# Side-chain requirements of a nanobody directed at a GrpE homolog

A surface of strands and loops poses a mixed chemical problem: a binder must cover its nonpolar side chains while finding partners for the charges and backbone groups among them. The target here is such a surface on a GrpE protein homolog from Microbotryomycetes, and the binder is a 123-residue nanobody. All structures are models, and every effect on binding is computed from them rather than measured.

Target sequence: MHAARSLARASRAIARPSPAILPRAAAAAVPCRPTFSPLRFYSAAPEAQQEPAAATAESAQNGAGAGPKDGKIEVDAGKVDELTKLLEEQKKIVAELKDARLRTLADFENLQKISTREKQQAKDFALQAFAKDLISEIDVLNLALRSIPAERLVSSSDHTPNSDLLGLHEGVKLTKRGIEKVLAKHGVVAFDPTGEQFDPNRHEALYQAPVPGKEPGSVLECQEIGYMIKDRLLRPAKVGVVLWTE

Starting nanobody: QWQLVESGGGLVQAGGSLRLSCTASGFTVSTNIMGWYRQTAGNEREWVAFIPRSGSTDYADSVKGRFTISRDNAKNTVYLQMNSLKPEDTAVYYCAAIRVLLMGSSPPPGMYWGQGTPVTVSS

Predicted starting complex, target first:
Amino acid sequence: MHAARSLARASRAIARPSPAILPRAAAAAVPCRPTFSPLRFYSAAPEAQQEPAAATAESAQNGAGAGPKDGKIEVDAGKVDELTKLLEEQKKIVAELKDARLRTLADFENLQKISTREKQQAKDFALQAFAKDLISEIDVLNLALRSIPAERLVSSSDHTPNSDLLGLHEGVKLTKRGIEKVLAKHGVVAFDPTGEQFDPNRHEALYQAPVPGKEPGSVLECQEIGYMIKDRLLRPAKVGVVLWTE
Amino acid sequence: QWQLVESGGGLVQAGGSLRLSCTASGFTVSTNIMGWYRQTAGNEREWVAFIPRSGSTDYADSVKGRFTISRDNAKNTVYLQMNSLKPEDTAVYYCAAIRVLLMGSSPPPGMYWGQGTPVTVSS
Repeated sequence: MHAARSLARASRAIARPSPAILPRAAAAAVPCRPTFSPLRFYSAAPEAQQEPAAATAESAQNGAGAGPKDGKIEVDAGKVDELTKLLEEQKKIVAELKDARLRTLADFENLQKISTREKQQAKDFALQAFAKDLISEIDVLNLALRSIPAERLVSSSDHTPNSDLLGLHEGVKLTKRGIEKVLAKHGVVAFDPTGEQFDPNRHEALYQAPVPGKEPGSVLECQEIGYMIKDRLLRPAKVGVVLWTE
Repeated sequence: QWQLVESGGGLVQAGGSLRLSCTASGFTVSTNIMGWYRQTAGNEREWVAFIPRSGSTDYADSVKGRFTISRDNAKNTVYLQMNSLKPEDTAVYYCAAIRVLLMGSSPPPGMYWGQGTPVTVSS
């Protein structure tokens, strides 16, 4: 056991910056909260009970010492009227600020809804664009699988299939299947409408053909597999359609 | 002019095998739908197999697993490999070419037949 390692680690730890600097900056980020103690302050004053007594204490300067008729405190009607006007004006300002606050909160909530929707749309667009490029490469994998004649993949009395070829073919097939599973986790699902009725909303007809023995208007073959993304059409299936017979 | 020439028909014992060939001229087999049909006396022509433009083959249920359609684009030829033949397979076999109607093109779609090649399966 070597104590020398612990001393080396201790000296590196001492070089770490002071954390006190970071908390001070964060604490200074509360700008407007203290401002509105005063807002509460002047709205909460029980004006009727206190202002007469406080006003007489300072009357030497504001002319409240002009107690005119008698020694009793007669409320100066002009002073009361002036203070009443100031109170109503402050109440009006408070009401206007409350209304503005409600509008700002509503605007913020609407902006959050829009922002969330736009973020989801951007994610869906990026996924859609990537998936569209990727499925073209899956088409190439399908082409590779179909390039090997079926008779080369099975044993017969004439020959035994090449084991390296079988392994490669199966490996490519599993890879394609794995990619399709990954795409399916994100809502990208392939469809092959061969044998189904032609649907112009999901299929693109490349040709029509008068094929006896097949149901008219059905999909004869699918040349390019179609794809859906979360209930939307990502790529139509490119198909040949059986022509309506007369 | 589109022409189809079948060959390879004949007499074969039940359980035997036969390979029909259909050589096309005037068109390319890979750009059209190629198929095989058969007809027994007194009956309508019956679909057997087709190979569409994609190469994905399809078969009638009565021959599935026994017959294989293929094409050789270099030779412009379509084949029907018939294995495990049954007396019910006795018919005149016709090669068919189906001209597709491409979107935005002419000429019109159509169906073209060879003269047929007889196949007899004895029990």

Numbering runs sequentially along each chain and follows no antibody convention. Mutations are always in the binder, and each step starts from, and is compared with, the running best.

## 1. Positions 58 and 110

The first step changes D to E at position 58 in CDR2 and G to A at position 110 in CDR3. D58 forms a salt bridge with target K214, while G110 only grazes target P210. The pair is predicted to be tolerated, without gain, and the starting design remains the running best. E58 keeps the salt bridge and A110 stays peripheral, suggesting that either acid can serve the lysine.

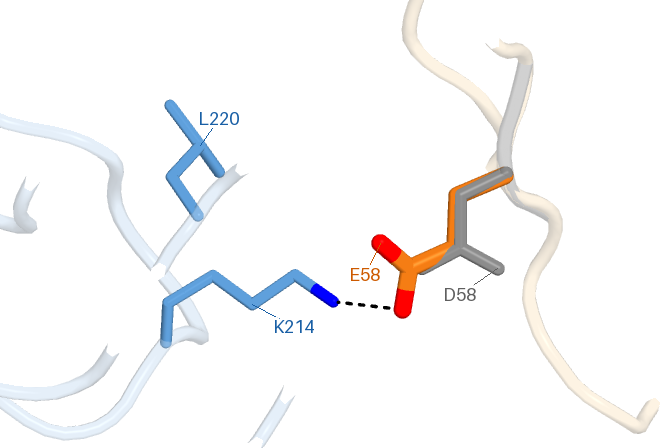
D to E at position 58, with the old side chain in gray, the new one in orange, and target K214 and L220 in blue. Each close-up shows one of several predicted models, with close polar atoms joined by dashes; the description keeps to bonds found in a majority of the models.

## 2. Position 54

The mutation is S to Y at position 54 in CDR2, where serine hydrogen-bonds to target E221 through both backbone and side chain. The variant is a poorer predicted binder and is set aside. It has no reliable modelled placement, so contacts cannot explain the result, although losing the serine hydroxyl may contribute in this background.

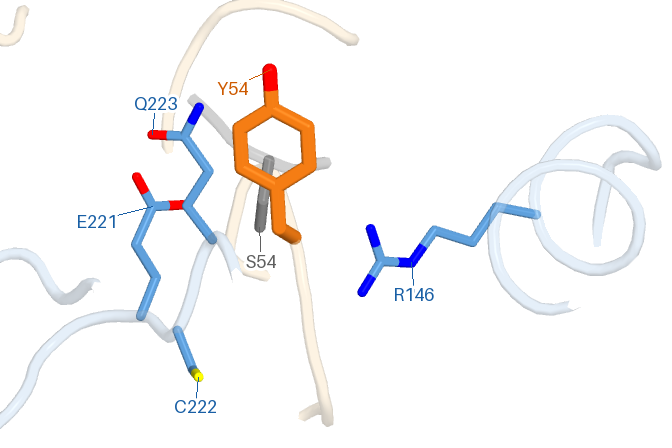
S to Y at position 54, with target R146, E221, C222 and Q223.

## 3. Positions 103 and 110

Two CDR3 mutations are combined: M to V at position 103 and G to F at position 110. M103 rests against target L206 and shares a backbone hydrogen bond with it, while G110 skirts target P210. By the score, the variant is level with the running best, and it is not retained. V103 loses the hydrogen bond and merely brushes target A205 and L206, and F110 hardly engages P210. Neither position appears to carry much of the interface.

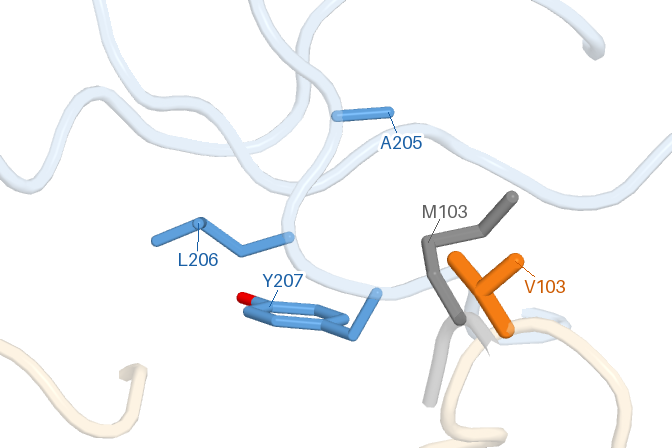
M to V at position 103, beside target A205, L206 and Y207.

## 4. Positions 33 and 52

This step changes I to V at position 33 in CDR1 and P to A at position 52 in CDR2. I33 lies against target Y207 and L220, and P52 against target E221. The variant is far superior by the score and becomes the running best.

V33 retains the L220 contact, and A52 still meets E221. Elsewhere, binder S56 gains a hydrogen bond to E221 and binder I98 reaches target A209, while M103 loses its backbone bond to target L206. The smaller side chains may let the loops settle more favorably, but neither mutation can be credited alone.

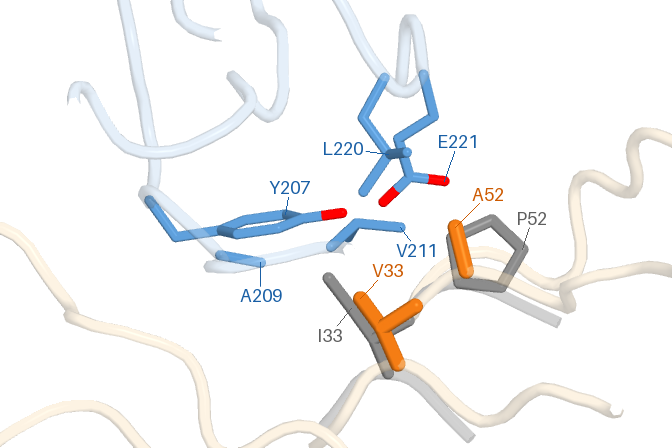
I to V at position 33 and P to A at position 52, with target Y207, A209, V211, L220 and E221.

## 5. Position 100

The mutation V to M at position 100 replaces a CDR3 side chain that sits against target Y207. It is predicted to be severely damaging and is dropped. No dependable binding geometry emerges. One possibility is that the long, flexible methionine fits poorly where compact valine meets the ring.

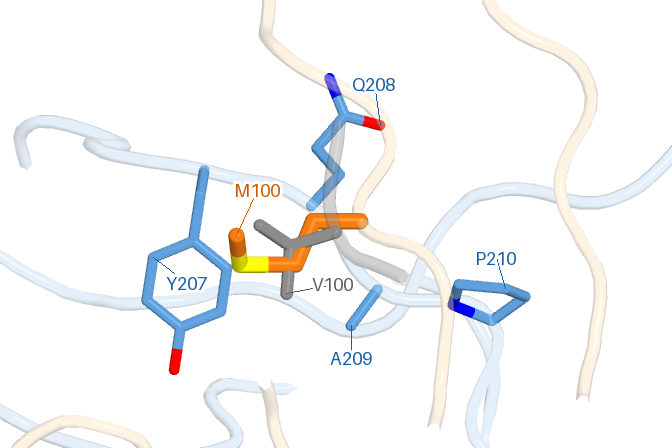
V to M at position 100, overlaid on the earlier design's pose, with target Y207, Q208, A209 and P210.

## 6. Positions 53 and 56

CDR2 receives R to G at position 53 and S to G at position 56. R53 touches target Y207 and hydrogen-bonds through its backbone to target E221, which S56 also bonds. The result is a much poorer predicted binder, and the running best stands. The modelled complex is too uncertain to assign contacts. Two glycines could loosen the loop as well as remove side-chain interactions, but their separate effects are unknown.

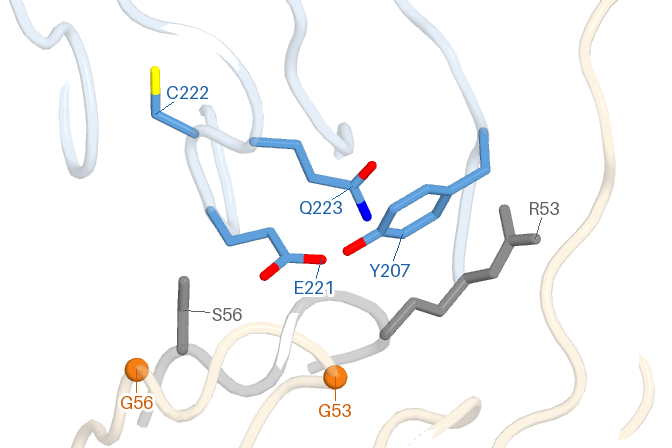
R to G at position 53 and S to G at position 56, near target Y207, E221, C222 and Q223.

## 7. Positions 52 and 103

Here A to N at position 52 accompanies M to V at position 103. A52 contacts target E221, and M103 contacts target L206. Far inferior by the score, the variant is discarded, and its position on the target is unresolved. Because V103 is tolerated in step 3, suspicion falls on the larger, polar N52, although the backgrounds differ.

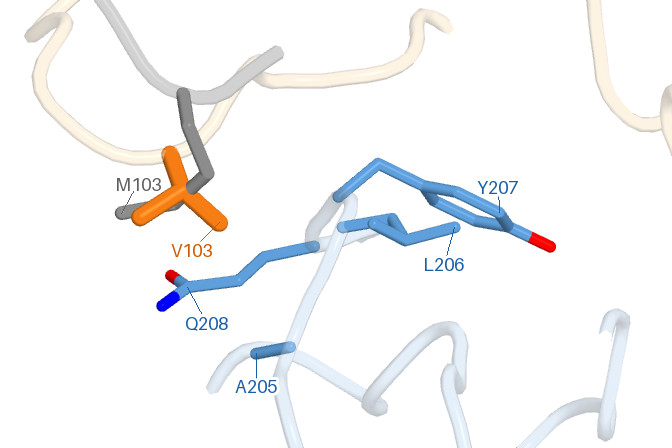
M to V at position 103, with target A205, L206, Y207 and Q208.

## 8. Position 103

A single mutation, M to L at position 103, alters the side chain lying on target L206. It is predicted to be tolerated, leaving the running best unchanged. L103 makes only glancing contact with L206, which again suggests that close packing here matters little.

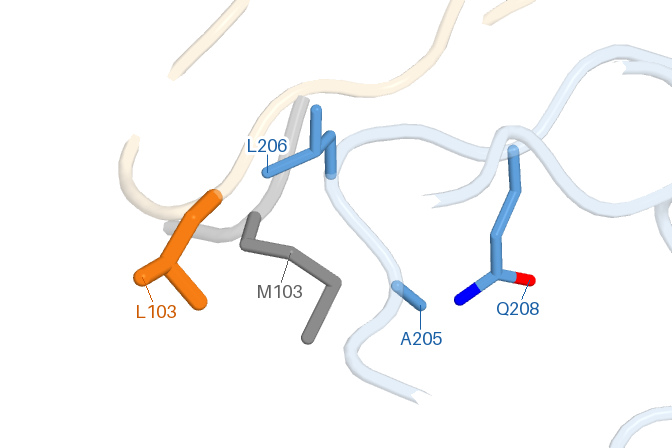
M to L at position 103, beside target A205, L206 and Q208.

## 9. Positions 52 and 111

This step introduces A to F at position 52 and, in CDR3, M to F at position 111. The old side chains touch target E221 and P212, respectively. The combination is predicted to be highly damaging and is not kept. Neither ring can be placed with confidence. Crowding at position 52 would agree with step 7, but F111 may also be responsible.

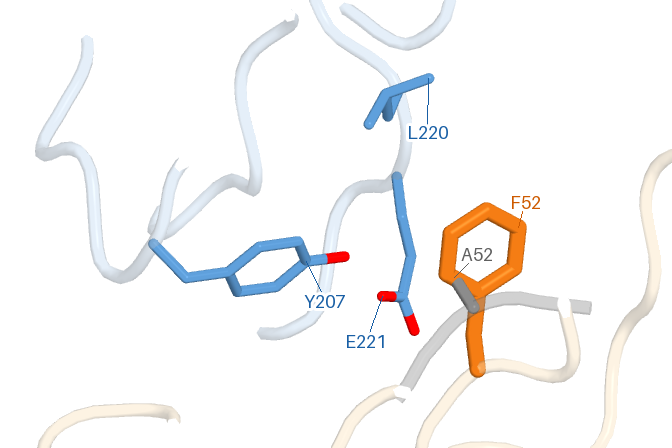
A to F at position 52, with target Y207, L220 and E221.

## 10. Position 101

The mutation is L to G at position 101 in CDR3, where leucine lies against target Q208 and the two backbones share a hydrogen bond. The variant is a better predicted binder and takes over as the running best. G101 gives up the packing but preserves the bond. The contacts alone do not explain the gain; glycine may ease the backbone geometry needed to pair with the target strand.

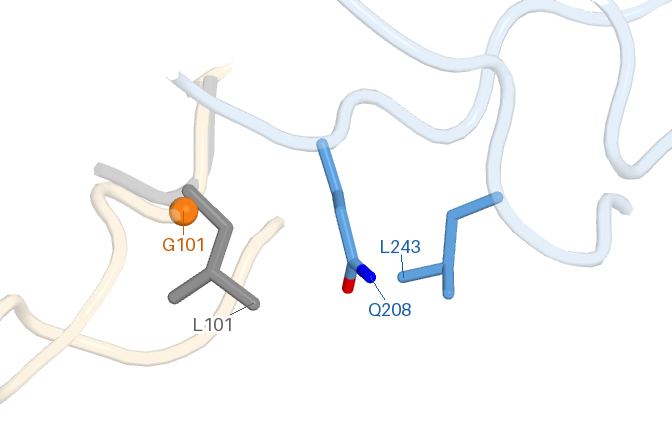
L to G at position 101, with target Q208 and L243.

## 11. Positions 54 and 111

S to Y at position 54 is now paired with M to V at position 111. S54 hydrogen-bonds to target E221 and touches target Q223, while M111 rests on target P212. Together the mutations are predicted to be advantageous, and both are carried forward.

Y54 keeps the backbone bond to E221 and spreads across target L206, Y207, E221 and Q223. V111 meets both P210 and P212, nonpolar rings suited to an aliphatic partner. Binder S56 adds a backbone bond and packing with E221, and binder I98 reaches P212. The contrast with step 2 suggests either that the intervening mutations accommodate tyrosine or that V111 supplies the gain.

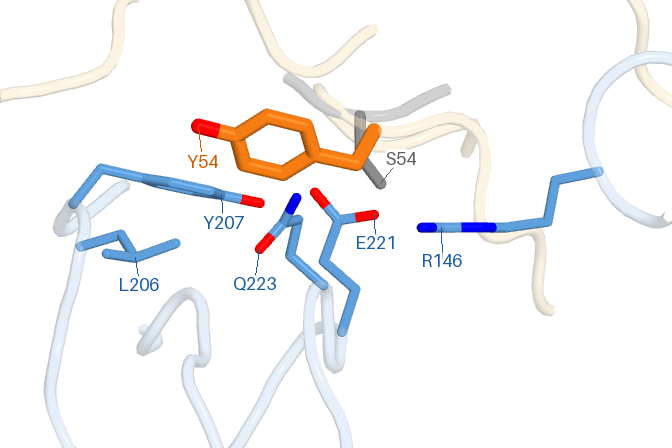
S to Y at position 54, with target R146, L206, Y207, E221 and Q223.

## 12. Position 109

The mutation P to V at position 109 replaces a CDR3 proline touching target P210 and L243. The variant is comparable by the score, so proline stays. V109 contacts only P210, while binder V100 gains contact with target A209. These small changes may offset each other.

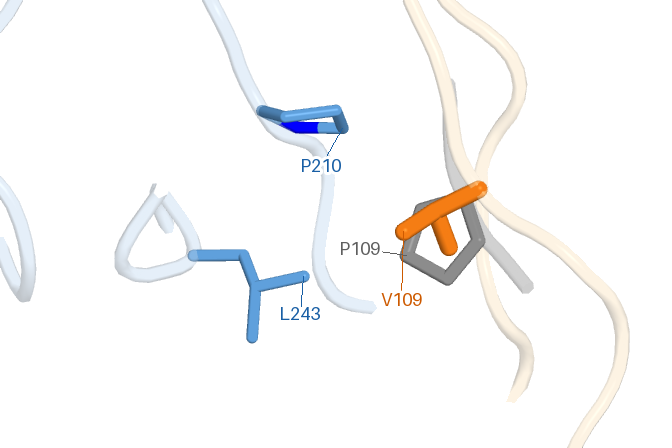
P to V at position 109, beside target P210 and L243.

## 13. Position 53

This step changes R to L at position 53, where arginine leans on target Y207 and its backbone bonds to target E221. Leucine is predicted to be tolerated, but it is not adopted. Both interactions persist, implying that nonpolar contact and the backbone matter more here than positive charge.

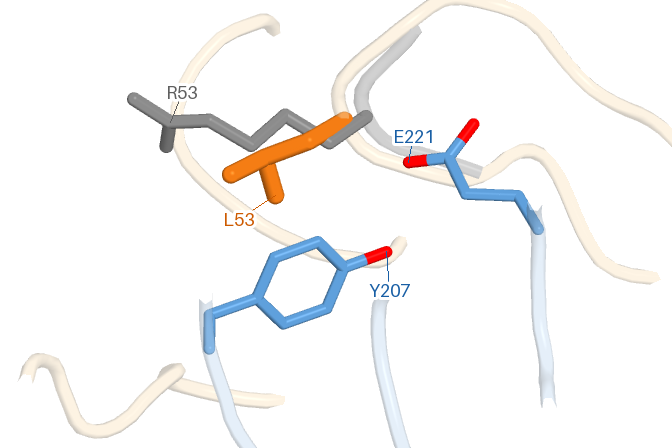
R to L at position 53, with target Y207 and E221.

## 14. Position 111

The mutation is V to G at position 111, where valine contacts target P210 and P212. This gives a far poorer predicted binder, and valine is retained. No trustworthy arrangement of the complex results. Lost nonpolar contact with the prolines is a plausible cause, as is added loop flexibility.

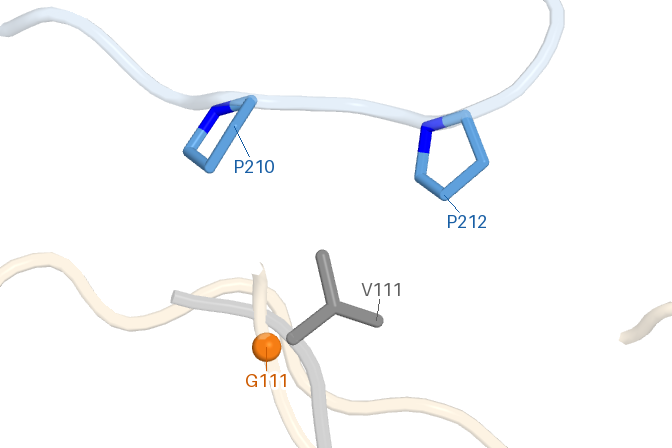
V to G at position 111, overlaid on the earlier design's pose, with target P210 and P212.

## 15. Position 54

The mutation Y to T at position 54 replaces the ring that spans target L206, Y207, E221 and Q223. The score rates the two designs about equal, and tyrosine stays. T54 keeps the backbone bond to E221, adds a side-chain bond to it, and touches E221 and Q223; binder S56 loses its backbone bond to E221. A short hydroxyl-bearing side chain apparently substitutes for broad aromatic contact.

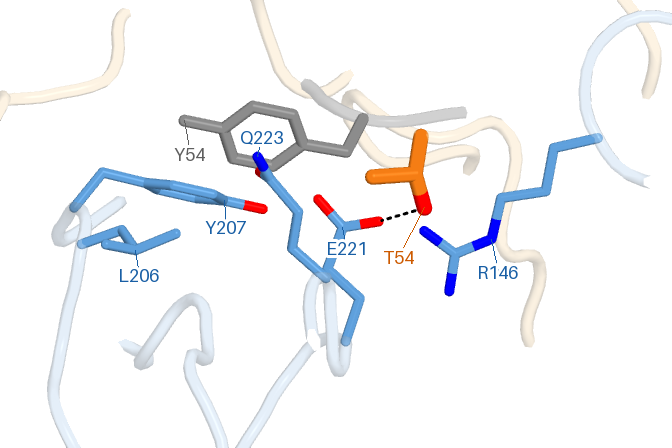
Y to T at position 54, with target R146, L206, Y207, E221 and Q223.

## The resulting design and the target's preferences

The best design overall comes from step 11 and carries V33, A52, Y54, G101 and V111. It is far superior to the start by the score, and its interface is predicted with moderate confidence.

Final nanobody: QWQLVESGGGLVQAGGSLRLSCTASGFTVSTNVMGWYRQTAGNEREWVAFIARYGSTDYADSVKGRFTISRDNAKNTVYLQMNSLKPEDTAVYYCAAIRVGLMGSSPPPGVYWGQGTPVTVSS

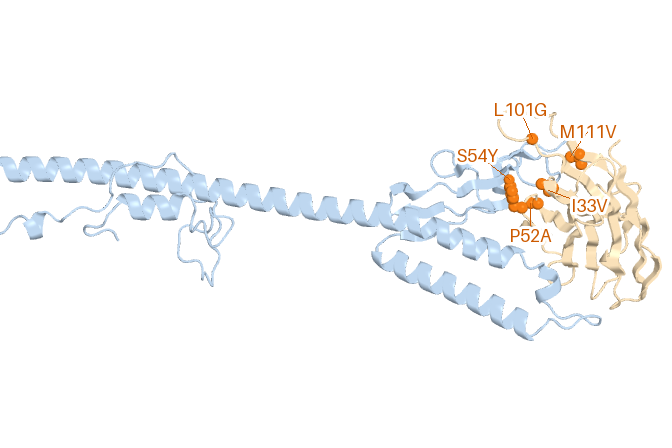
The whole final complex, with the target in pale blue, the binder in pale orange, and side chains that differ from the start as orange spheres.

Around target E221, the predictions favor hydrogen bonds from binder positions 53, 54 and 56, supported by the compact pair V33 and A52. Position 53 accepts arginine or leucine, and position 54 accepts tyrosine or threonine in the final background. In CDR3, they favor valine at 100 against target Y207, glycine at 101 pairing with the backbone of target Q208, and valine at 111 against target P210 and P212. An acid at 58 complements target K214. Binder Y37, W47, F50, I98 and W113 also line the interface but are untested.

Positions 103, 109 and 110 appear permissive. The predictions argue against methionine at 100, glycine at 111, and paired glycines at 53 and 56. Larger residues at 52 also look unfavorable, although that inference rests on combined mutations.